Scientist: The target is a DnaA N-terminal domain-containing protein from Actinomycetota, possibly a single domain of it: MGLDLLTLKAQWNDVLDCLERKDRIAWMAFFDARLASFDGTVLFLDYSDARKFGSSHEYQQARISHLTALKESMTEVLGENIEIQEIA

The starting design is a 90-residue minibinder: SSKEFEAILAEARRDASDYAKSKLDQHGNFKSKRRMEMFIFMVKLKFAQMRRYYYNLMKERFGEEEIQIVLDAVDASLEELLREARRLMQ

How does it sit?

Colleague: All the structures and binding outcomes here come from computation, not measurement. Two binder helices and their connecting loop face the target. In helix 2, Met38, Phe39, Met42 and Val43 cover a hydrophobic patch formed by target Trp27, Met28 and Phe31, while binder Met50 and Tyr53 meet target Phe53. In helix 1, Glu11 and Asp15 form salt bridges with target Lys52, and binder Lys23 and Gln26 hydrogen-bond to the target backbone.

Scientist: With that as the working design, what does R34N do in the first trial?

Colleague: It is predicted to be harmless. Binder Arg34 in helix 2 pairs with target Glu20, whereas the shorter asparagine finds no lasting partner. That salt bridge seems dispensable, but we keep only improvements, so the start stays.

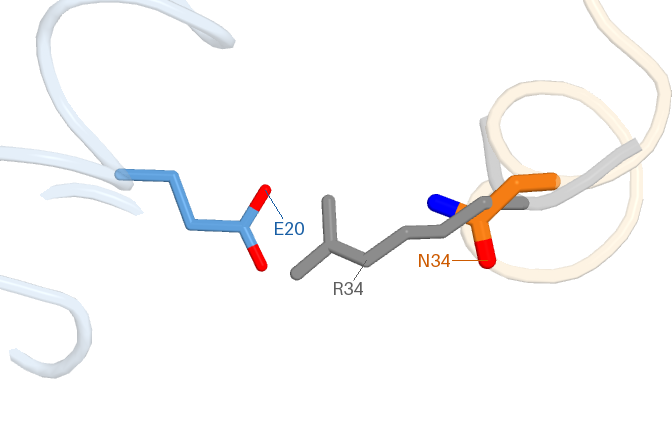
R34N beside target Glu20, with the old side chain in gray, the new one in orange and target residues in blue. The close-ups each come from a single predicted structure, whose polar contacts are dashed; some don't hold up in repeat predictions, and the text doesn't count them.

Scientist: What about K23P/Q26M?

Colleague: The calculation strongly disfavors it. Binder Lys23 engages target Phe31 and Asp32, and binder Gln26 hydrogen-bonds to the backbone of target Ala33 and Leu35. The variant cannot be placed reliably. Proline may disrupt helix 1, and methionine lacks glutamine's amide, but their effects cannot be separated.

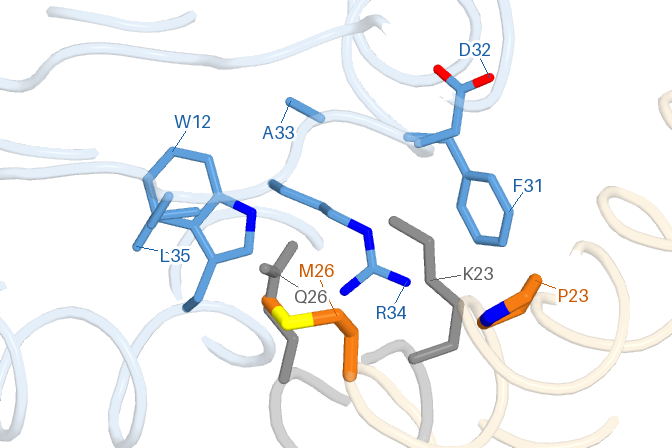
K23P and Q26M with target Trp12 and Phe31 through Leu35.

Scientist: And M38Y/M50F, in helix 2?

Colleague: That scores level with the working design. Binder Tyr38 keeps methionine's contact with target Trp27 and adds a hydrogen bond to target Glu20, while position 50 still meets target Phe53. Binder Tyr19 and Asn29 lose hydrogen bonds, perhaps offsetting any gain.

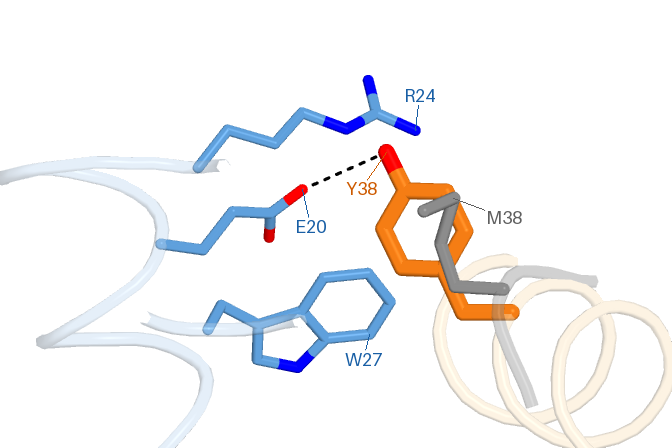
M38Y with target Glu20, Arg24 and Trp27.

Scientist: How does N29Q fare in the loop?

Colleague: The prediction hardly moves. Binder Asn29 hydrogen-bonds to target Asn13 and the backbone of target Ala10. Glutamine holds only Asn13, through its own backbone, suggesting that the original arrangement is not essential.

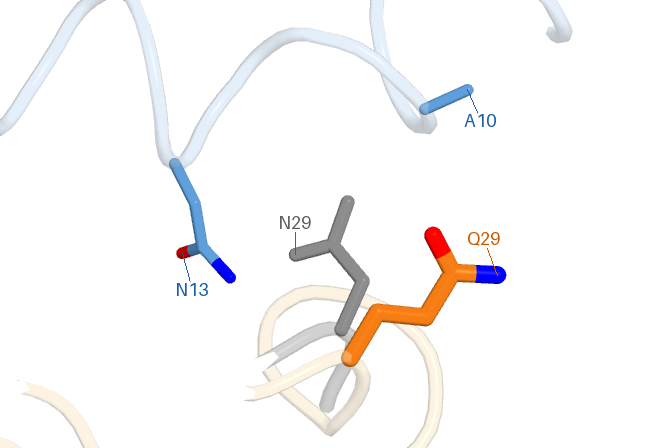
N29Q with target Ala10 and Asn13.

Scientist: What happens with F39E?

Colleague: It scores far below the working design. Binder Phe39 lies against target Phe31, and with glutamate no dependable binding arrangement emerges. The likely cost is trading an aromatic contact for a charge that is hard to bury in a hydrophobic patch.

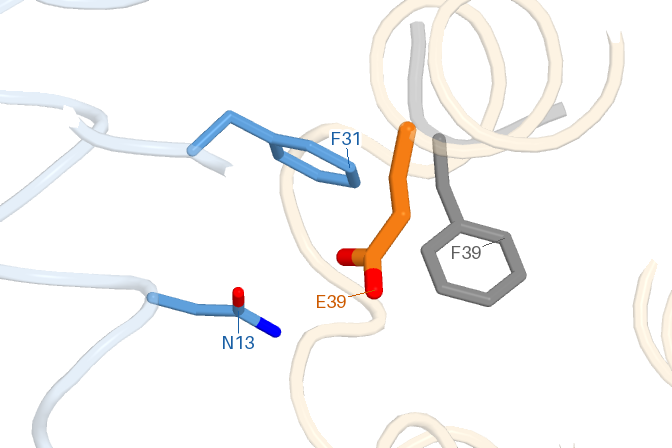
F39E laid onto the earlier design's pose, with target Asn13 and Phe31.

Scientist: What about D25E, in helix 1?

Colleague: It is expected to help, and joins the working design. Neither side chain touches the target consistently here. Elsewhere, binder Ser22 gains hydrogen bonds to target Arg34 and Asp49, and binder Lys23 pairs with that same aspartate, while binder Gln26, His27 and Asn29 each lose a hydrogen bond. The helix may settle differently, but the contacts give no clear explanation.

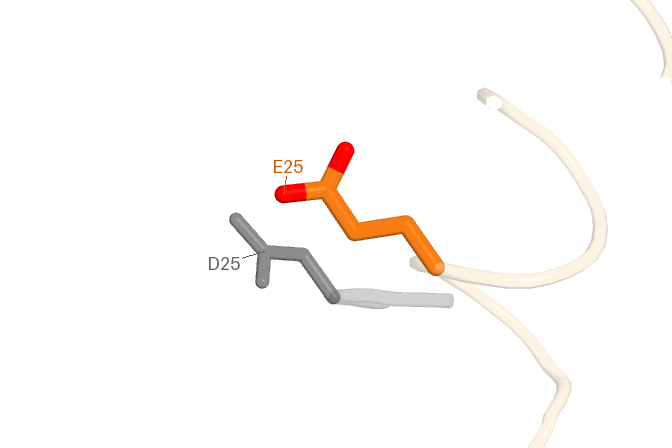
D25E, with no target residue close enough to be drawn.

Scientist: And K46M, in helix 2?

Colleague: This replacement outperforms the working design in silico and is carried forward with D25E. Binder Lys46 forms a salt bridge with target Asp32, whereas methionine only grazes target Asp32, Ala50 and Ser55. Possibly, shielding the lysine from water costs more than its salt bridge repays.

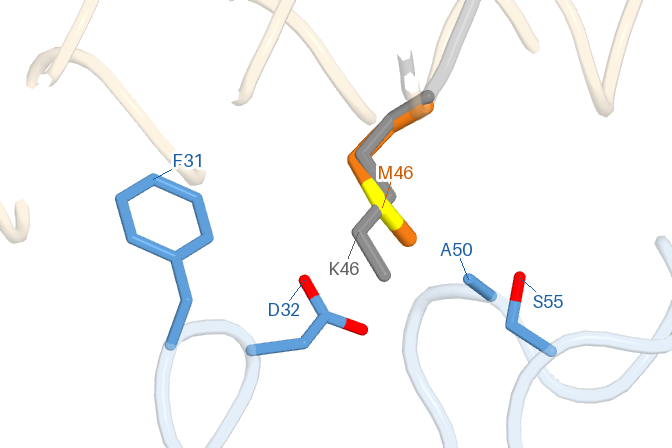
K46M with target Phe31, Asp32, Ala50 and Ser55.

Scientist: What does K23R do on that background?

Colleague: It comes out about even. Binder Lys23 pairs with target Asp32 and Asp49. Arginine instead rests on target Phe31 and hydrogen-bonds to its backbone, near the like charge of target Arg34. The gains and losses may cancel, and lysine stays.

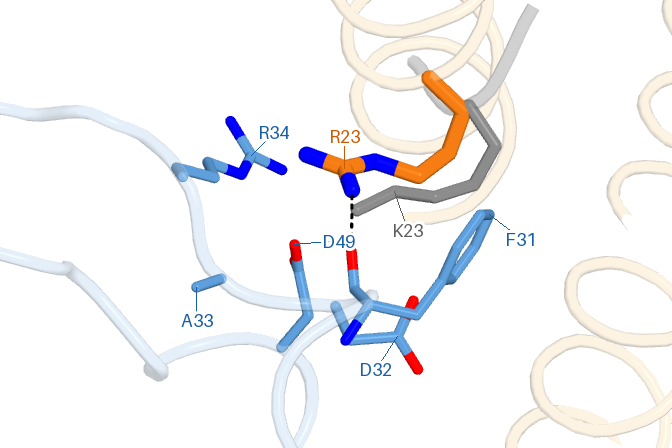
K23R with target Phe31, Asp32, Arg34 and Asp49.

Scientist: And R86K?

Colleague: The calculation is indifferent. This binder position is in helix 3, where neither side chain has a lasting target contact, and the charge is conserved.

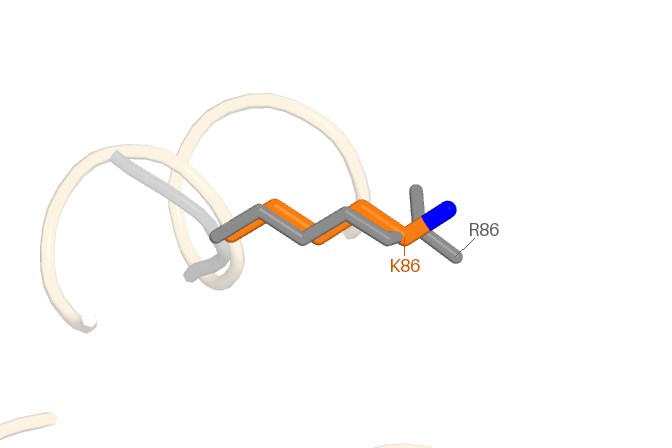
R86K, with no target residue near enough to show.

Scientist: How does E11P/R34Q compare?

Colleague: It is predicted to be harmful. Binder Glu11 loses its salt bridge to target Lys52, and binder Arg34 its bridge to target Glu20. Since R34N is tolerated, suspicion falls on the proline, which could also distort helix 1, though this trial does not isolate it.

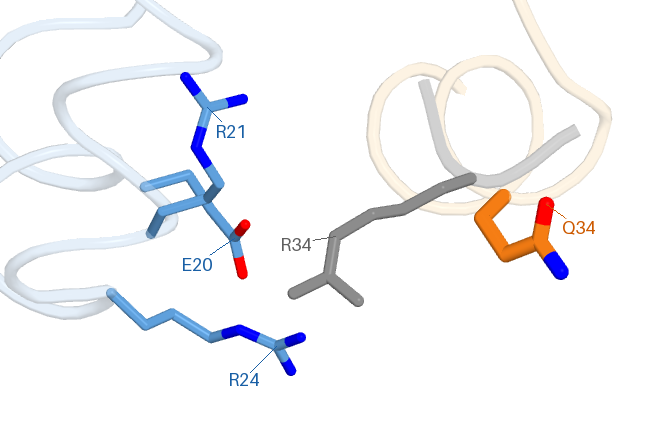
R34Q with target Glu20, Arg21 and Arg24.

Scientist: What about D15I/Q49R?

Colleague: The pair underperforms in silico. Binder Ile15 still touches target Lys52 and Phe53 but cannot make aspartate's salt bridge. Binder position 49 trades hydrogen bonds with target Ser55 and Glu58 for a salt bridge to the latter. The lost charge at 15 may matter, but either replacement could be responsible.

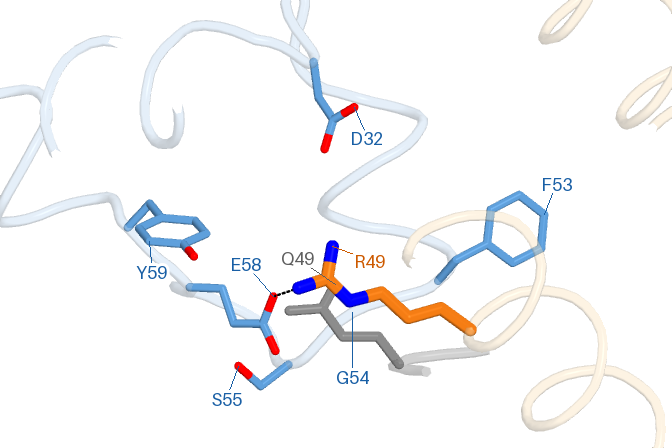
Q49R with target Phe53, Ser55, Glu58 and Tyr59.

Scientist: And R34E/R35L?

Colleague: Together they are predicted to be harmless. Binder Glu34 sits near the like charge of target Glu20 but pairs with target Arg24. Binder Leu35 gives up arginine's salt bridges to target Asp14 and Asp17, and lies against target Asp17 and Glu20. This surface offers both charges, which may explain its tolerance.

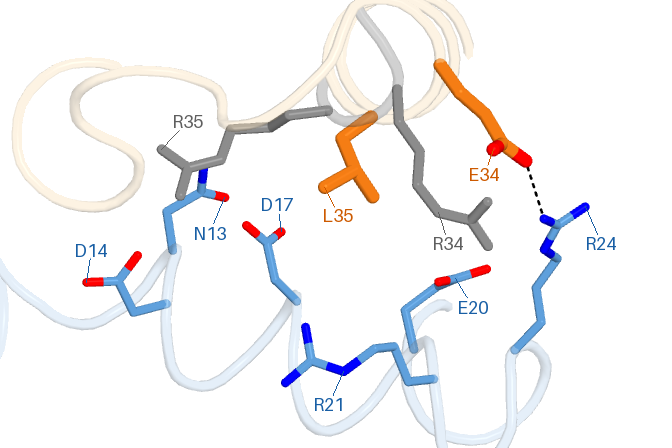
R34E and R35L with target Asp14, Asp17, Glu20 and Arg24.

Scientist: What does K23Y do?

Colleague: It is expected to hurt. Tyrosine leans on target Phe31 and Arg34 and hydrogen-bonds to target Asp32, but lysine's salt bridges vanish. Given that arginine is tolerated, a flexible, positive side chain may suit this site better than a rigid ring.

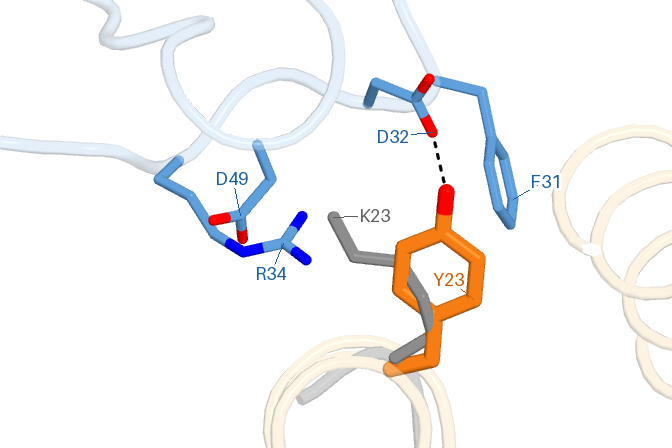
K23Y with target Phe31, Asp32, Arg34 and Asp49.

Scientist: And R35Y?

Colleague: It scores alongside the working design. Tyrosine spreads over target Leu16, Asp17, Glu20 and Trp27, and hydrogen-bonds to the tryptophan. That packing plausibly makes up for arginine's lost salt bridges.

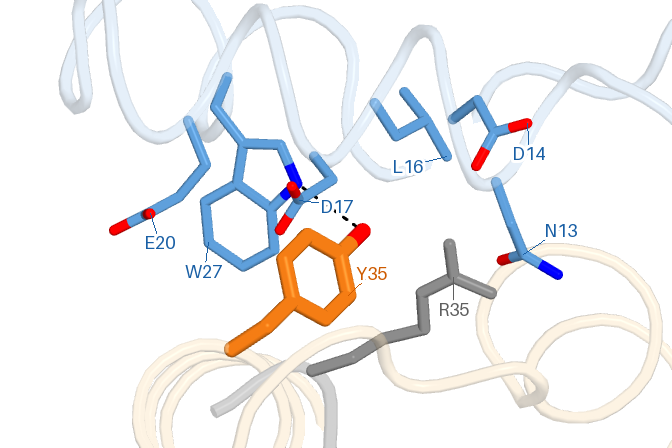
R35Y with target Leu16, Asp17, Glu20 and Trp27.

Scientist: How about S22E, in helix 1?

Colleague: It is disfavored by the calculation. Binder Ser22 hydrogen-bonds to target Arg34 and Asp49, while glutamate merely rests against the arginine. Other variants lose those bonds without penalty, so added bulk or negative charge near target Asp49 is the likelier cause.

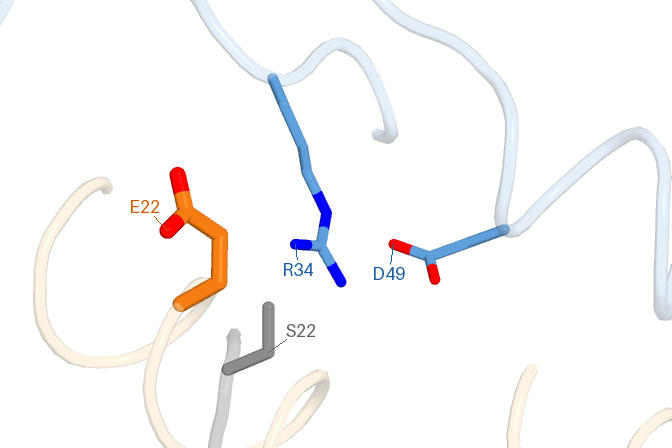
S22E with target Arg34 and Asp49.

Scientist: What comes of A12V/R35H?

Colleague: It scores below the working design. Binder position 12 has no persistent target contact either way. Binder His35 hydrogen-bonds to target Asp17 in place of arginine's salt bridges. Leucine and tyrosine also forgo those bridges, so histidine may compensate less well, or valine may suit helix 1 poorly. The contacts do not settle it.

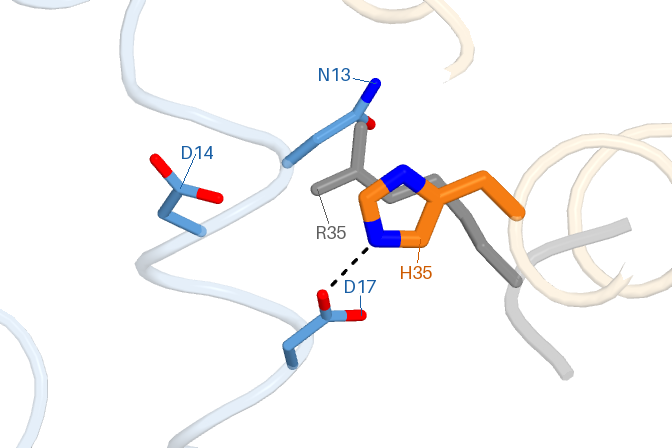
R35H with target Asn13, Asp14 and Asp17.

Scientist: And Q49M?

Colleague: No real change is predicted. Binder Gln49's hydrogen bonds to target Ser55 and Glu58 give way to packing against target Ser55 and Tyr59, apparently an even trade.

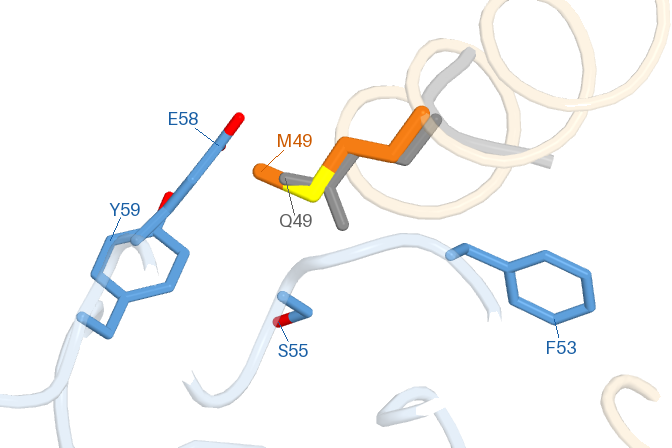
Q49M with target Ser55, Glu58 and Tyr59.

Scientist: What about H27Q/L45K?

Colleague: The calculation favors it, and both replacements enter the working design. Binder Gln27 keeps histidine's hydrogen bond to target Asn13 and packs there instead of against target Phe31. Binder Leu45 only brushes target Met28, whereas lysine reaches target Glu58 for a salt bridge. That pairing is a plausible contributor, but neither replacement is tested alone.

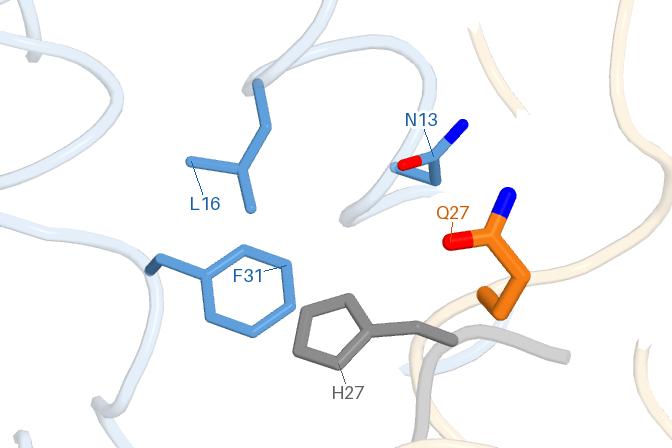
H27Q with target Asn13, Leu16 and Phe31.

Scientist: Which design ranks highest overall?

Colleague: D25E/H27Q/L45K/K46M, which scores far above the start: SSKEFEAILAEARRDASDYAKSKLEQQGNFKSKRRMEMFIFMVKKMFAQMRRYYYNLMKERFGEEEIQIVLDAVDASLEELLREARRLMQ

Its interface is predicted with confidence. In this model, binder Glu25 pairs with target Lys9, and binder Met46 lies against target Asp32, Asp49 and Phe53.

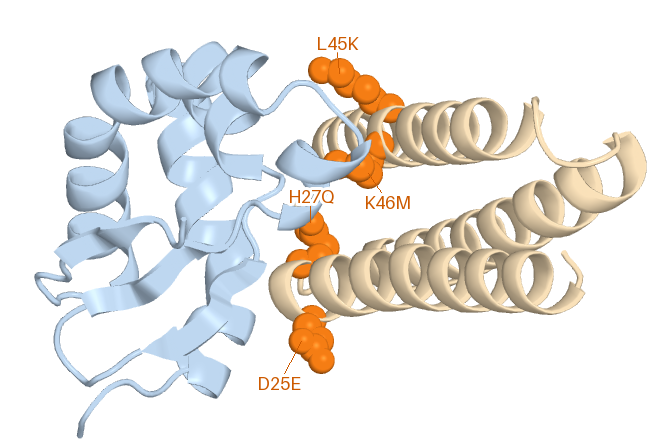
The whole final complex, with the target in pale blue, the binder in pale orange and side chains that differ from the start as orange spheres.

Scientist: So what does this target want from a binder?

Colleague: The predictions favor a hydrophobic face on helix 2, with binder Phe39, Met42 and Val43 around target Phe31, a large side chain at 38 against target Trp27, and binder Met46, Met50 and Tyr53 around target Phe53. Methionine is preferred to lysine at 46.

Around that face, the favored binder has acids at 11 and 15 for target Lys52, a small serine at 22, lysine or arginine at 23, glutamate at 25, and Gln26 reaching the target backbone. Binder Gln27 and Lys45 are supported as a pair. Positions 29, 34, 35 and 49 each accept some variation.

The predictions argue against an acid at binder position 39 or 22 and against tyrosine at 23. Less directly, because those replacements come in pairs, they also warn against prolines in helix 1 and against removing the acids that face target Lys52.